The target is a DUF4279 domain-containing protein from the bacterium Hymenobacter, and the sequence used here may be just one domain of it. The site spans a group of strands, whose surface mixes aromatic and charged side chains, and a neighbouring loop.

Target sequence: MRNNHVEVSLEIRDFDDISLEELSAILGMQPSKVYRKGEKVSSNFAIKSPINRWLIHAYADQKLLPDFEEQMDTLLAIVKARQEAFISLCHRYTCEIKCAVHVYFRNGESIPSVHLESRHRDLLHLLRAEFDVDIYCFSKQPSKLRG

The starting design is a 77-residue minibinder: DDEGNQAPLVVEYDPATDSYTIKQVNGKDVELEFERGASDAKIRQLLRMLLIGVPGLSTDDARIIAAGIVKQLNKIR

Predicted structure:
């Protein structure tokens, strides 16, 4: 049985003049996930990433997924620890905070809330970050894609 | 050996319904039907919903893979 949850991440993308490793060195931290231009995205598909992407998952060190506000506060803390570097990179390249909402109708839980407090809006403004929400609703019937 | 678009994409067109069905991606059965005039954005959205159900694929993986599949599809249609 799966629980309703959210996954929040920060992504910096479209950098061609520095490597993924150089971006990590500038920030002084390791990413949760990277996509390297020209490399396969998954072993199951031949599709290659057309661009470099550098991601932090707001839940990388946790087995339990906290709520949306707590994950945004995690990103806020990460950015504040390296604020000048994040501003520089995010203003130079494309920066996005992404929220994926997973809803399982059988589990009896309320739908996860997505609420931006004033401090979270300030973070988006500081970074000039785009904000994206994807909502995935799973039915009681399995998908045909399970092959 | 190409730039990420060599994966076999099996697509059928049904003139009776004026629709396409993606039958296979990399040899895996998919069965995603859409009208001939469906937008790239709509097809990407439908693909992401199916892809997120694949064990081991993240939502980030699904977004990139869906975009790649639509690019390949547009070479056919």
């Amino acid at each position: 049985m799966r629980n309703n949850h959210v996954e929040v991440s920060l992504e910096i993308r479209d950098f061609d003049d520095i490597s993924l490793e150089e971006l990590s060195a500038i920030l002084g931290m390791q990413p949760s996930k990277v996509y390297r231009k020209g490399e396969k995205v998954s072993s199951n598909f031949a599709i290659k990433s057309p661009i470099n992407r550098w991601l932090i998952h707001a839940y990388a060190d946790q087995k339990l997924l906290p709520d949306f506000e707590e994950q945004m506060d995690t990103l806020l803390a990460i950015v504040k620890a390296r604020q000048e570097a994040f501003i520089s990179l995010c203003h130079r390249y494309t920066c996005e905070i992404k929220c994926a909402v997973h809803v399982y109708f059988r589990n009896g839980e309320s739908i996860p809330s997505v609420h931006l407090e004033s401090r979270h809006r300030d973070l988006l403004h500081l970074l000039r970050a785009e904000f994206d929400v994807d909502i995935y609703c799973f039915s009681k019937q399995p998908s045909k894609l399970r092959g | 050996d190409d730039e990420g678009n060599q994966a076999p994409l099996v697509v059928e067109y049904d003139p009776a319904t004026d629709s396409y069905t993606i039958k296979q991606v990399n040899g895996k059965d998919v069965e995603l039907e859409f009208e001939r005039g469906a937008s790239d954005a709509k097809i990407r959205q439908l693909l992401r919903m199916l892809l997120i159900g694949v064990p081991g694929l993240s939502t980030d993986d699904a977004r990139i893979i869906a975009a790649g599949i639509v690019k390949q599809l547009n070479k056919i249609r």

All structures and changes in binding described here come from computer prediction, with nothing measured in the lab. Each design is compared with its parent, the best design up to that point.

At the start, the binder's first helix lies against target D134, Y136 and F138, while its second runs from target A100 across Y35 to V41. Several binder side chains gather around F45 in the target's loop.

The first design makes the substitution T59F in the binder's second helix, and it is predicted to be harmful. Threonine rests against target A100 and Y136. Phenylalanine keeps these neighbours and also reaches D134, so lost contact is not the explanation. The ring may be too bulky here, or poorly suited to sitting beside a carboxylate.

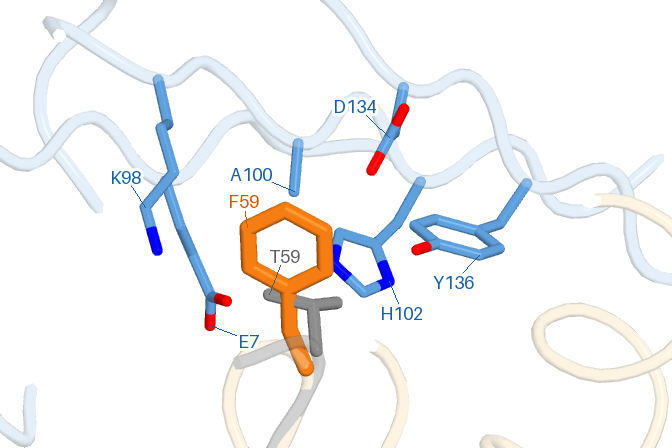
T59F near target A100, D134 and Y136, with the old side chain in gray, the new one in orange and target residues in blue. Dashes in these pictures mark polar contacts in a single prediction; the text goes by what most predictions agree on, which may be fewer bonds.

L57S, in the loop between the binder's helices, leaves predicted affinity about the same. Leucine leans on target F45, whereas serine has no lasting contact. Elsewhere, binder D61 gains a salt bridge to target K33. Either that compensates, or F45 has enough other partners to spare the leucine.

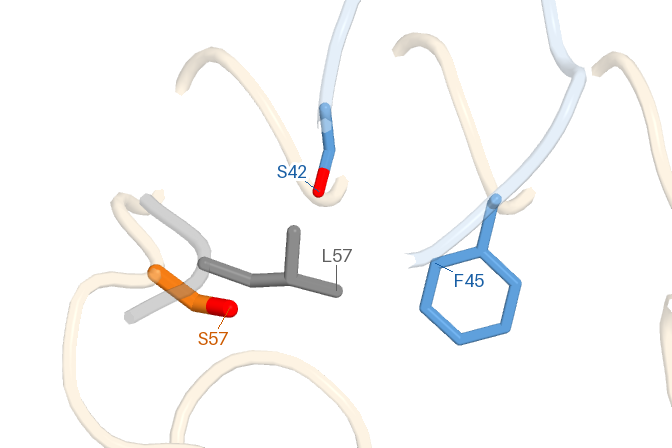
L57S beside target S42 and F45.

In the first helix, R48P is predicted to be harmless. Arginine's salt bridge to target D134 gives way to proline packing against target Y136. Binder T59 trades Y136 for a hydrogen bond to target E7, and the D61 bridge to target K33 appears again. Proline usually strains a helix, so its tolerance here suggests that the arginine contributes little overall.

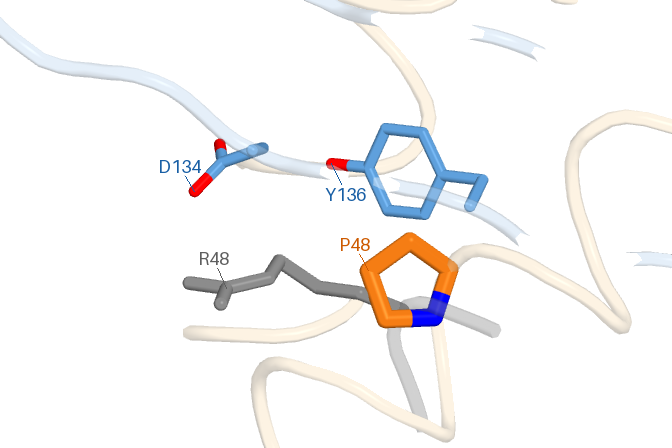
R48P with target D134 and Y136.

With D61F, predicted affinity is far lower. This aspartate in the second helix hydrogen-bonds to target Y35 through both its backbone and its side chain, and it nestles against target V41. With phenylalanine, no reliable bound arrangement emerges, so there are no new contacts to read. A large ring that cannot replace the side-chain hydrogen bond is plausibly a poor fit.

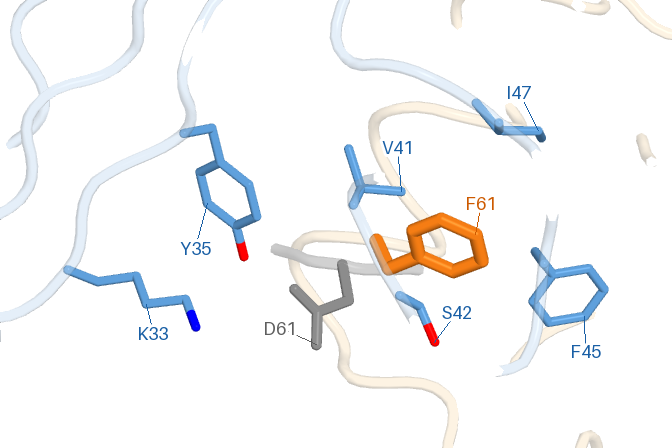
D61F among target K33, Y35, V41 and F45.

Combining G53N, L57I and D61A is predicted to be harmful. N53, in the first helix, only grazes target F138, and I57 keeps the leucine's contact with target F45. A61 loses the hydrogen bonds to target Y35 and hardly reaches that residue or V41. Binder L50 also lets go of target L145. The missing hydrogen bonds are the likeliest cause, though the substitutions are not tested separately.

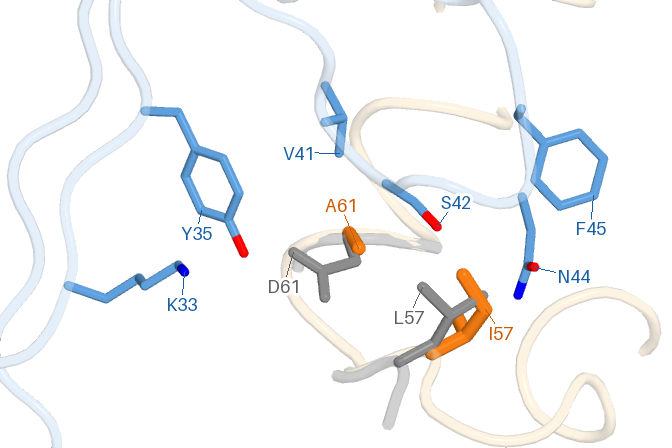
D61A and L57I near target Y35, V41 and F45.

E3Q, near the binder's N-terminus, makes no real difference to predicted affinity. The glutamate only brushes target K48, and glutamine finds no regular partner. A charge on this fringe of the interface seems dispensable.

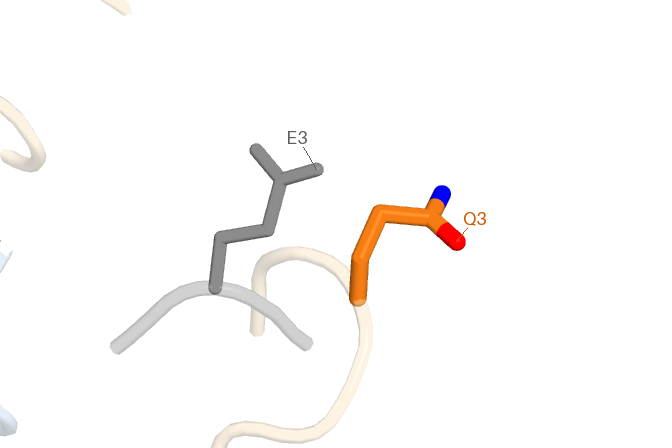
E3Q, with the old binder laid onto the new pose and no target residue close enough to be drawn.

Together, E3D, K28V and T59S are predicted to be harmless. D3 stays clear of the target, and binder loop position 28 switches from target N44 to F45, a natural partner for valine. S59 retains target Y136 but, lacking threonine's methyl group, no longer touches A100. Binder M49 picks up target C137, and D61 pairs with target K33. Small gains and losses may be cancelling out.

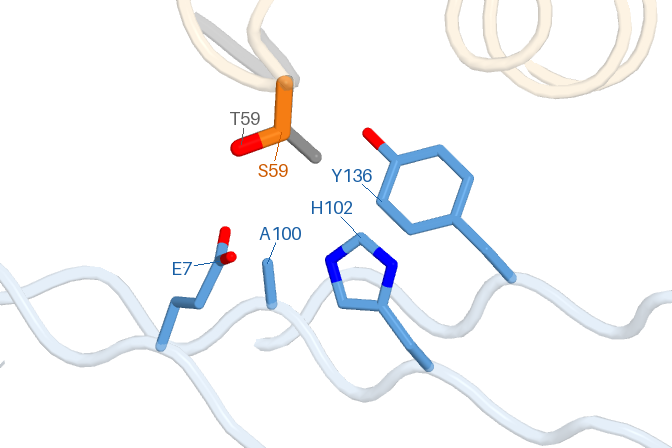
T59S with target E7, A100, H102 and Y136.

The charge reversal R48E is predicted to be helpful. Glutamate gives up the salt bridge and puts a like charge near target D134, but it packs against target Y136 and hydrogen-bonds to it. Binder Q45 gains a hydrogen bond to the backbone of target I135, and T59 bonds to target E7, while binder R63 loses its bridge to target D132.

Proline also touched Y136 without a predicted gain, so the added hydrogen bonds and the adjustment around them probably outweigh the repulsion. R48E is carried forward in the new parent.

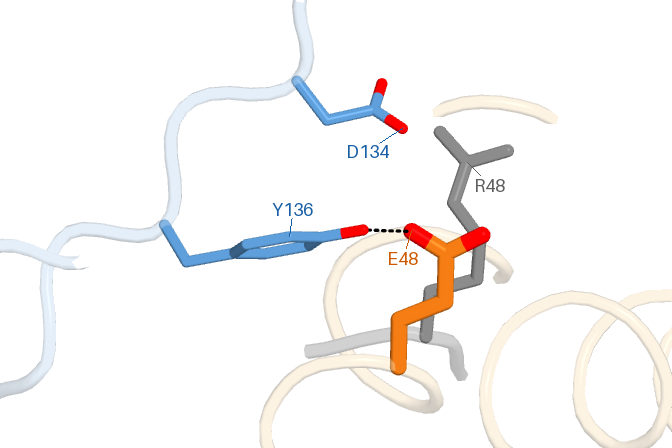
R48E beside target D134 and Y136.

Predicted affinity is higher with N26D, in a binder loop. In the parent, asparagine only skims the target's loop from N44 to I47. Aspartate settles against target A46 and hydrogen-bonds to its backbone. Nearby, binder K28 gains a hydrogen bond to the backbone of target N44 and packs against F45. A carboxylate is a good acceptor for a backbone NH, which may help hold the loops together. The parent now carries R48E and N26D.

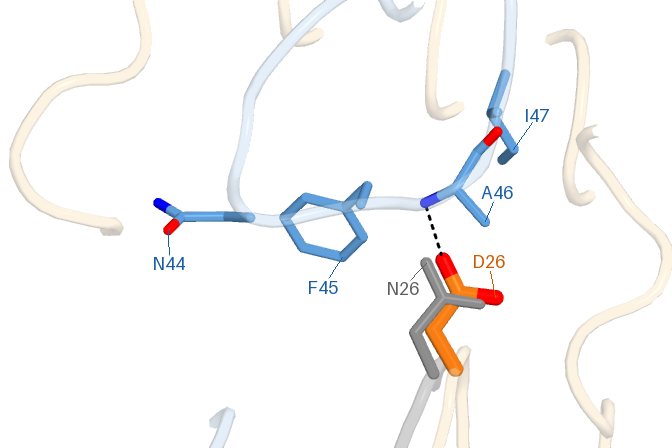
N26D along target N44, F45, A46 and I47.

D61R is predicted to be very harmful. The parent's aspartate still bonds to target Y35 and touches V41, whereas the arginine design has no trustworthy pose. Arginine is much longer and would bring positive charge near target K33. Since neutral phenylalanine fared similarly, size and the loss of a hydrogen-bond acceptor may matter more than the positive charge.

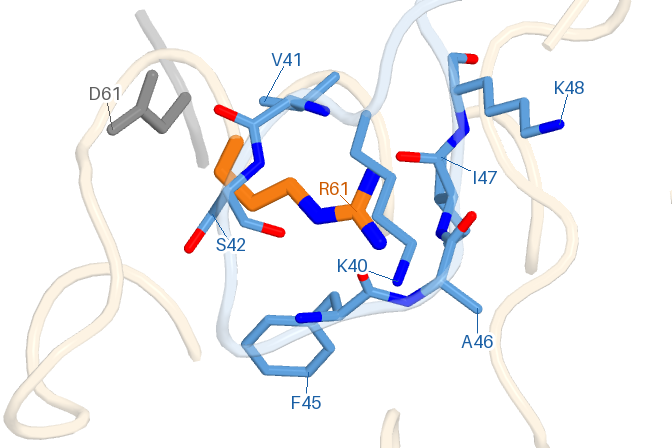
D61R laid onto the earlier design's pose, near target K40, V41, S42 and F45.

For L50R, in the first helix, predicted affinity is essentially unchanged. The parent's leucine makes only glancing contact with target L145, and arginine makes none that persists. There is apparently little hydrophobic packing to lose here.

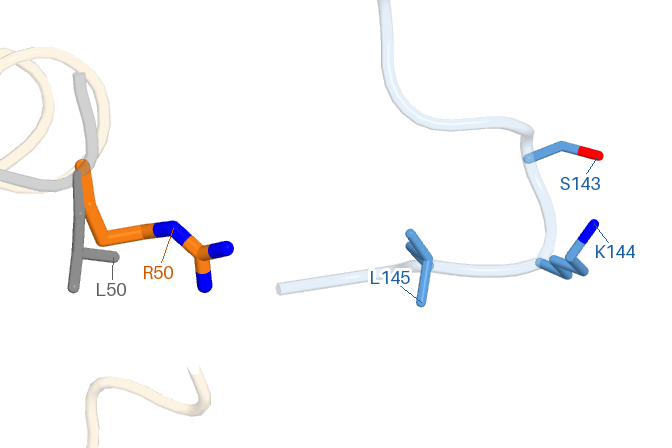
L50R near target S143, K144 and L145.

A design with A7Q, V25A and E48Q has far lower predicted affinity. The binder shifts on the target. Q7 loses alanine's faint contact with target A46, and A25, on a binder strand, no longer reaches target F45 as valine did. The hydrogen bonds from binder D26 and K28 to the target's loop disappear too.

Q48, however, keeps both packing and hydrogen bonding with target Y136, and binder R63 regains target D132. This points toward a weakened hold on the target's loop, without singling out any substitution.

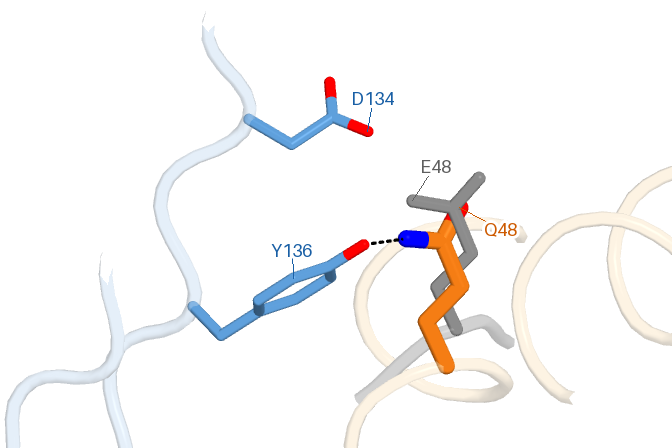
E48Q with target D134 and Y136.

The combination of P8N, P55H and T59V is predicted to be very helpful. Binder loop position 8 has no lasting target contact before or after, and position 55, in the first helix, swaps a light touch on target N44 for one on F45. The clearest change is at 59. The parent's threonine hydrogen-bonds to target E7 and H102, while valine, similar in shape but nonpolar, packs against target A100 and Y136. Binder N5 now rests on target K48 and bonds to its backbone, although binder I52 leaves target H102 and D60 leaves target L55.

A compact hydrophobic side chain may suit position 59 better than bulky phenylalanine or a polar residue. But removing two prolines could also free the backbone, so the credit belongs to the group. All three substitutions join the parent.

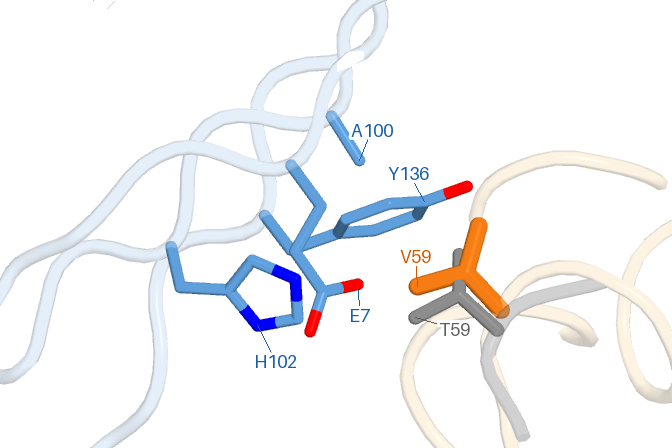
T59V among target E7, A100, H102 and Y136.

The conservative D61E is predicted to be harmless. Glutamate still lies against target Y35 and V41 but loses the hydrogen bonds to Y35. Those bonds therefore cannot be the whole story at this position. What aspartate and glutamate share, and the other residues tried lack, is a negative charge, which may suit the surroundings of target K33.

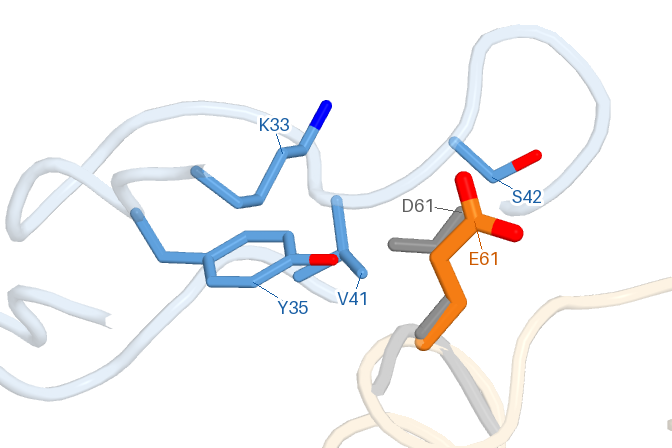
D61E near target K33, Y35 and V41.

Predicted affinity is much lower when L57D, D60W and I65R are made together. D57 largely withdraws from target F45. In the second helix, D60 had touched target Y35 and hydrogen-bonded to H57; tryptophan spreads over target S9, E11, Y35, L55, H57 and K98, and bonds to S9. R65 keeps isoleucine's partners, target V41, F45 and I47, but introduces a charge among them.

Binder E31 and L46 gain contacts near the target's C-terminus, while binder V25 loses target F45 and D26 loses target A46. The added contacts apparently cannot make up for disturbing the hydrophobic loop, though which substitution is responsible remains open.

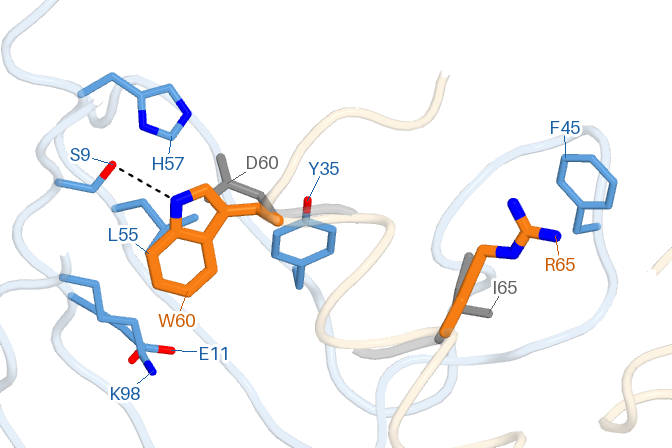
D60W and I65R with target S9, Y35, F45, H57 and K98.

G53A, in the first helix, is neutral for predicted affinity. Glycine scarcely meets target F138, and alanine's methyl group packs against the ring. Alanine also generally favors helices, yet neither feature brings a clear gain, and the parent stays as it is.

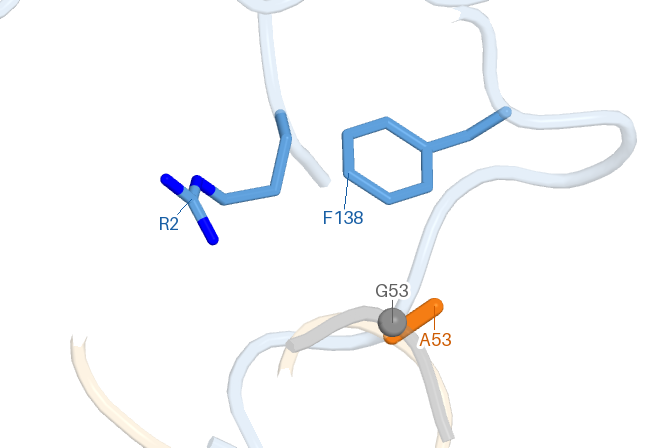
G53A with target R2 and F138.

The best design overall carries P8N, N26D, R48E, P55H and T59V. Its interface is modelled with confidence, and its predicted affinity is far higher than that of the starting design.

Final sequence: DDEGNQANLVVEYDPATDSYTIKQVDGKDVELEFERGASDAKIRQLLEMLLIGVHGLSVDDARIIAAGIVKQLNKIR

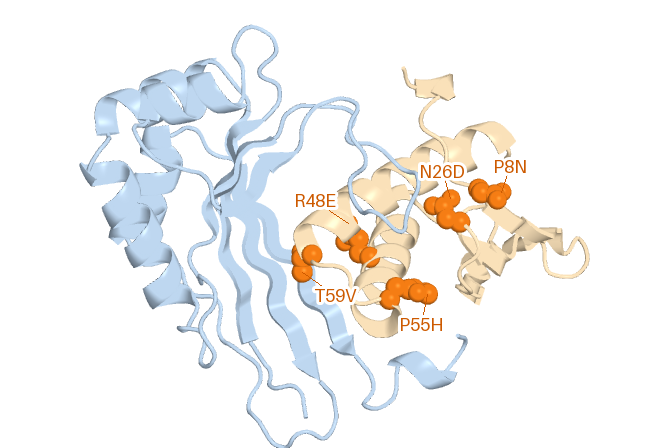
The final complex, with the target in pale blue, the binder in pale orange and side chains that differ from the start as orange spheres.

For this target, the predictions favor a binder that holds both the loop and the strands. At the loop, binder V25, L51, L57 and I65 supply hydrophobic packing around target F45, although L57 alone appears dispensable. An aspartate at binder position 26, along with N5 and K28, hydrogen-bonds to the loop's backbone.

On the strands, target Y136 is met by binder I52, by a glutamate at 48 that can hydrogen-bond to it, and by a valine at 59, whose benefit is seen only alongside other substitutions. Near target Y35 and V41, the predictions favor an acidic residue at binder position 61, flanked by D60 and I64. Binder positions 3, 50 and 53 tolerate the single substitutions tried.

The changes predicted to be worth avoiding are a large aromatic at 59, a bulky neutral or positive side chain at 61, and combinations that pull binder V25 and D26 away from the target's loop.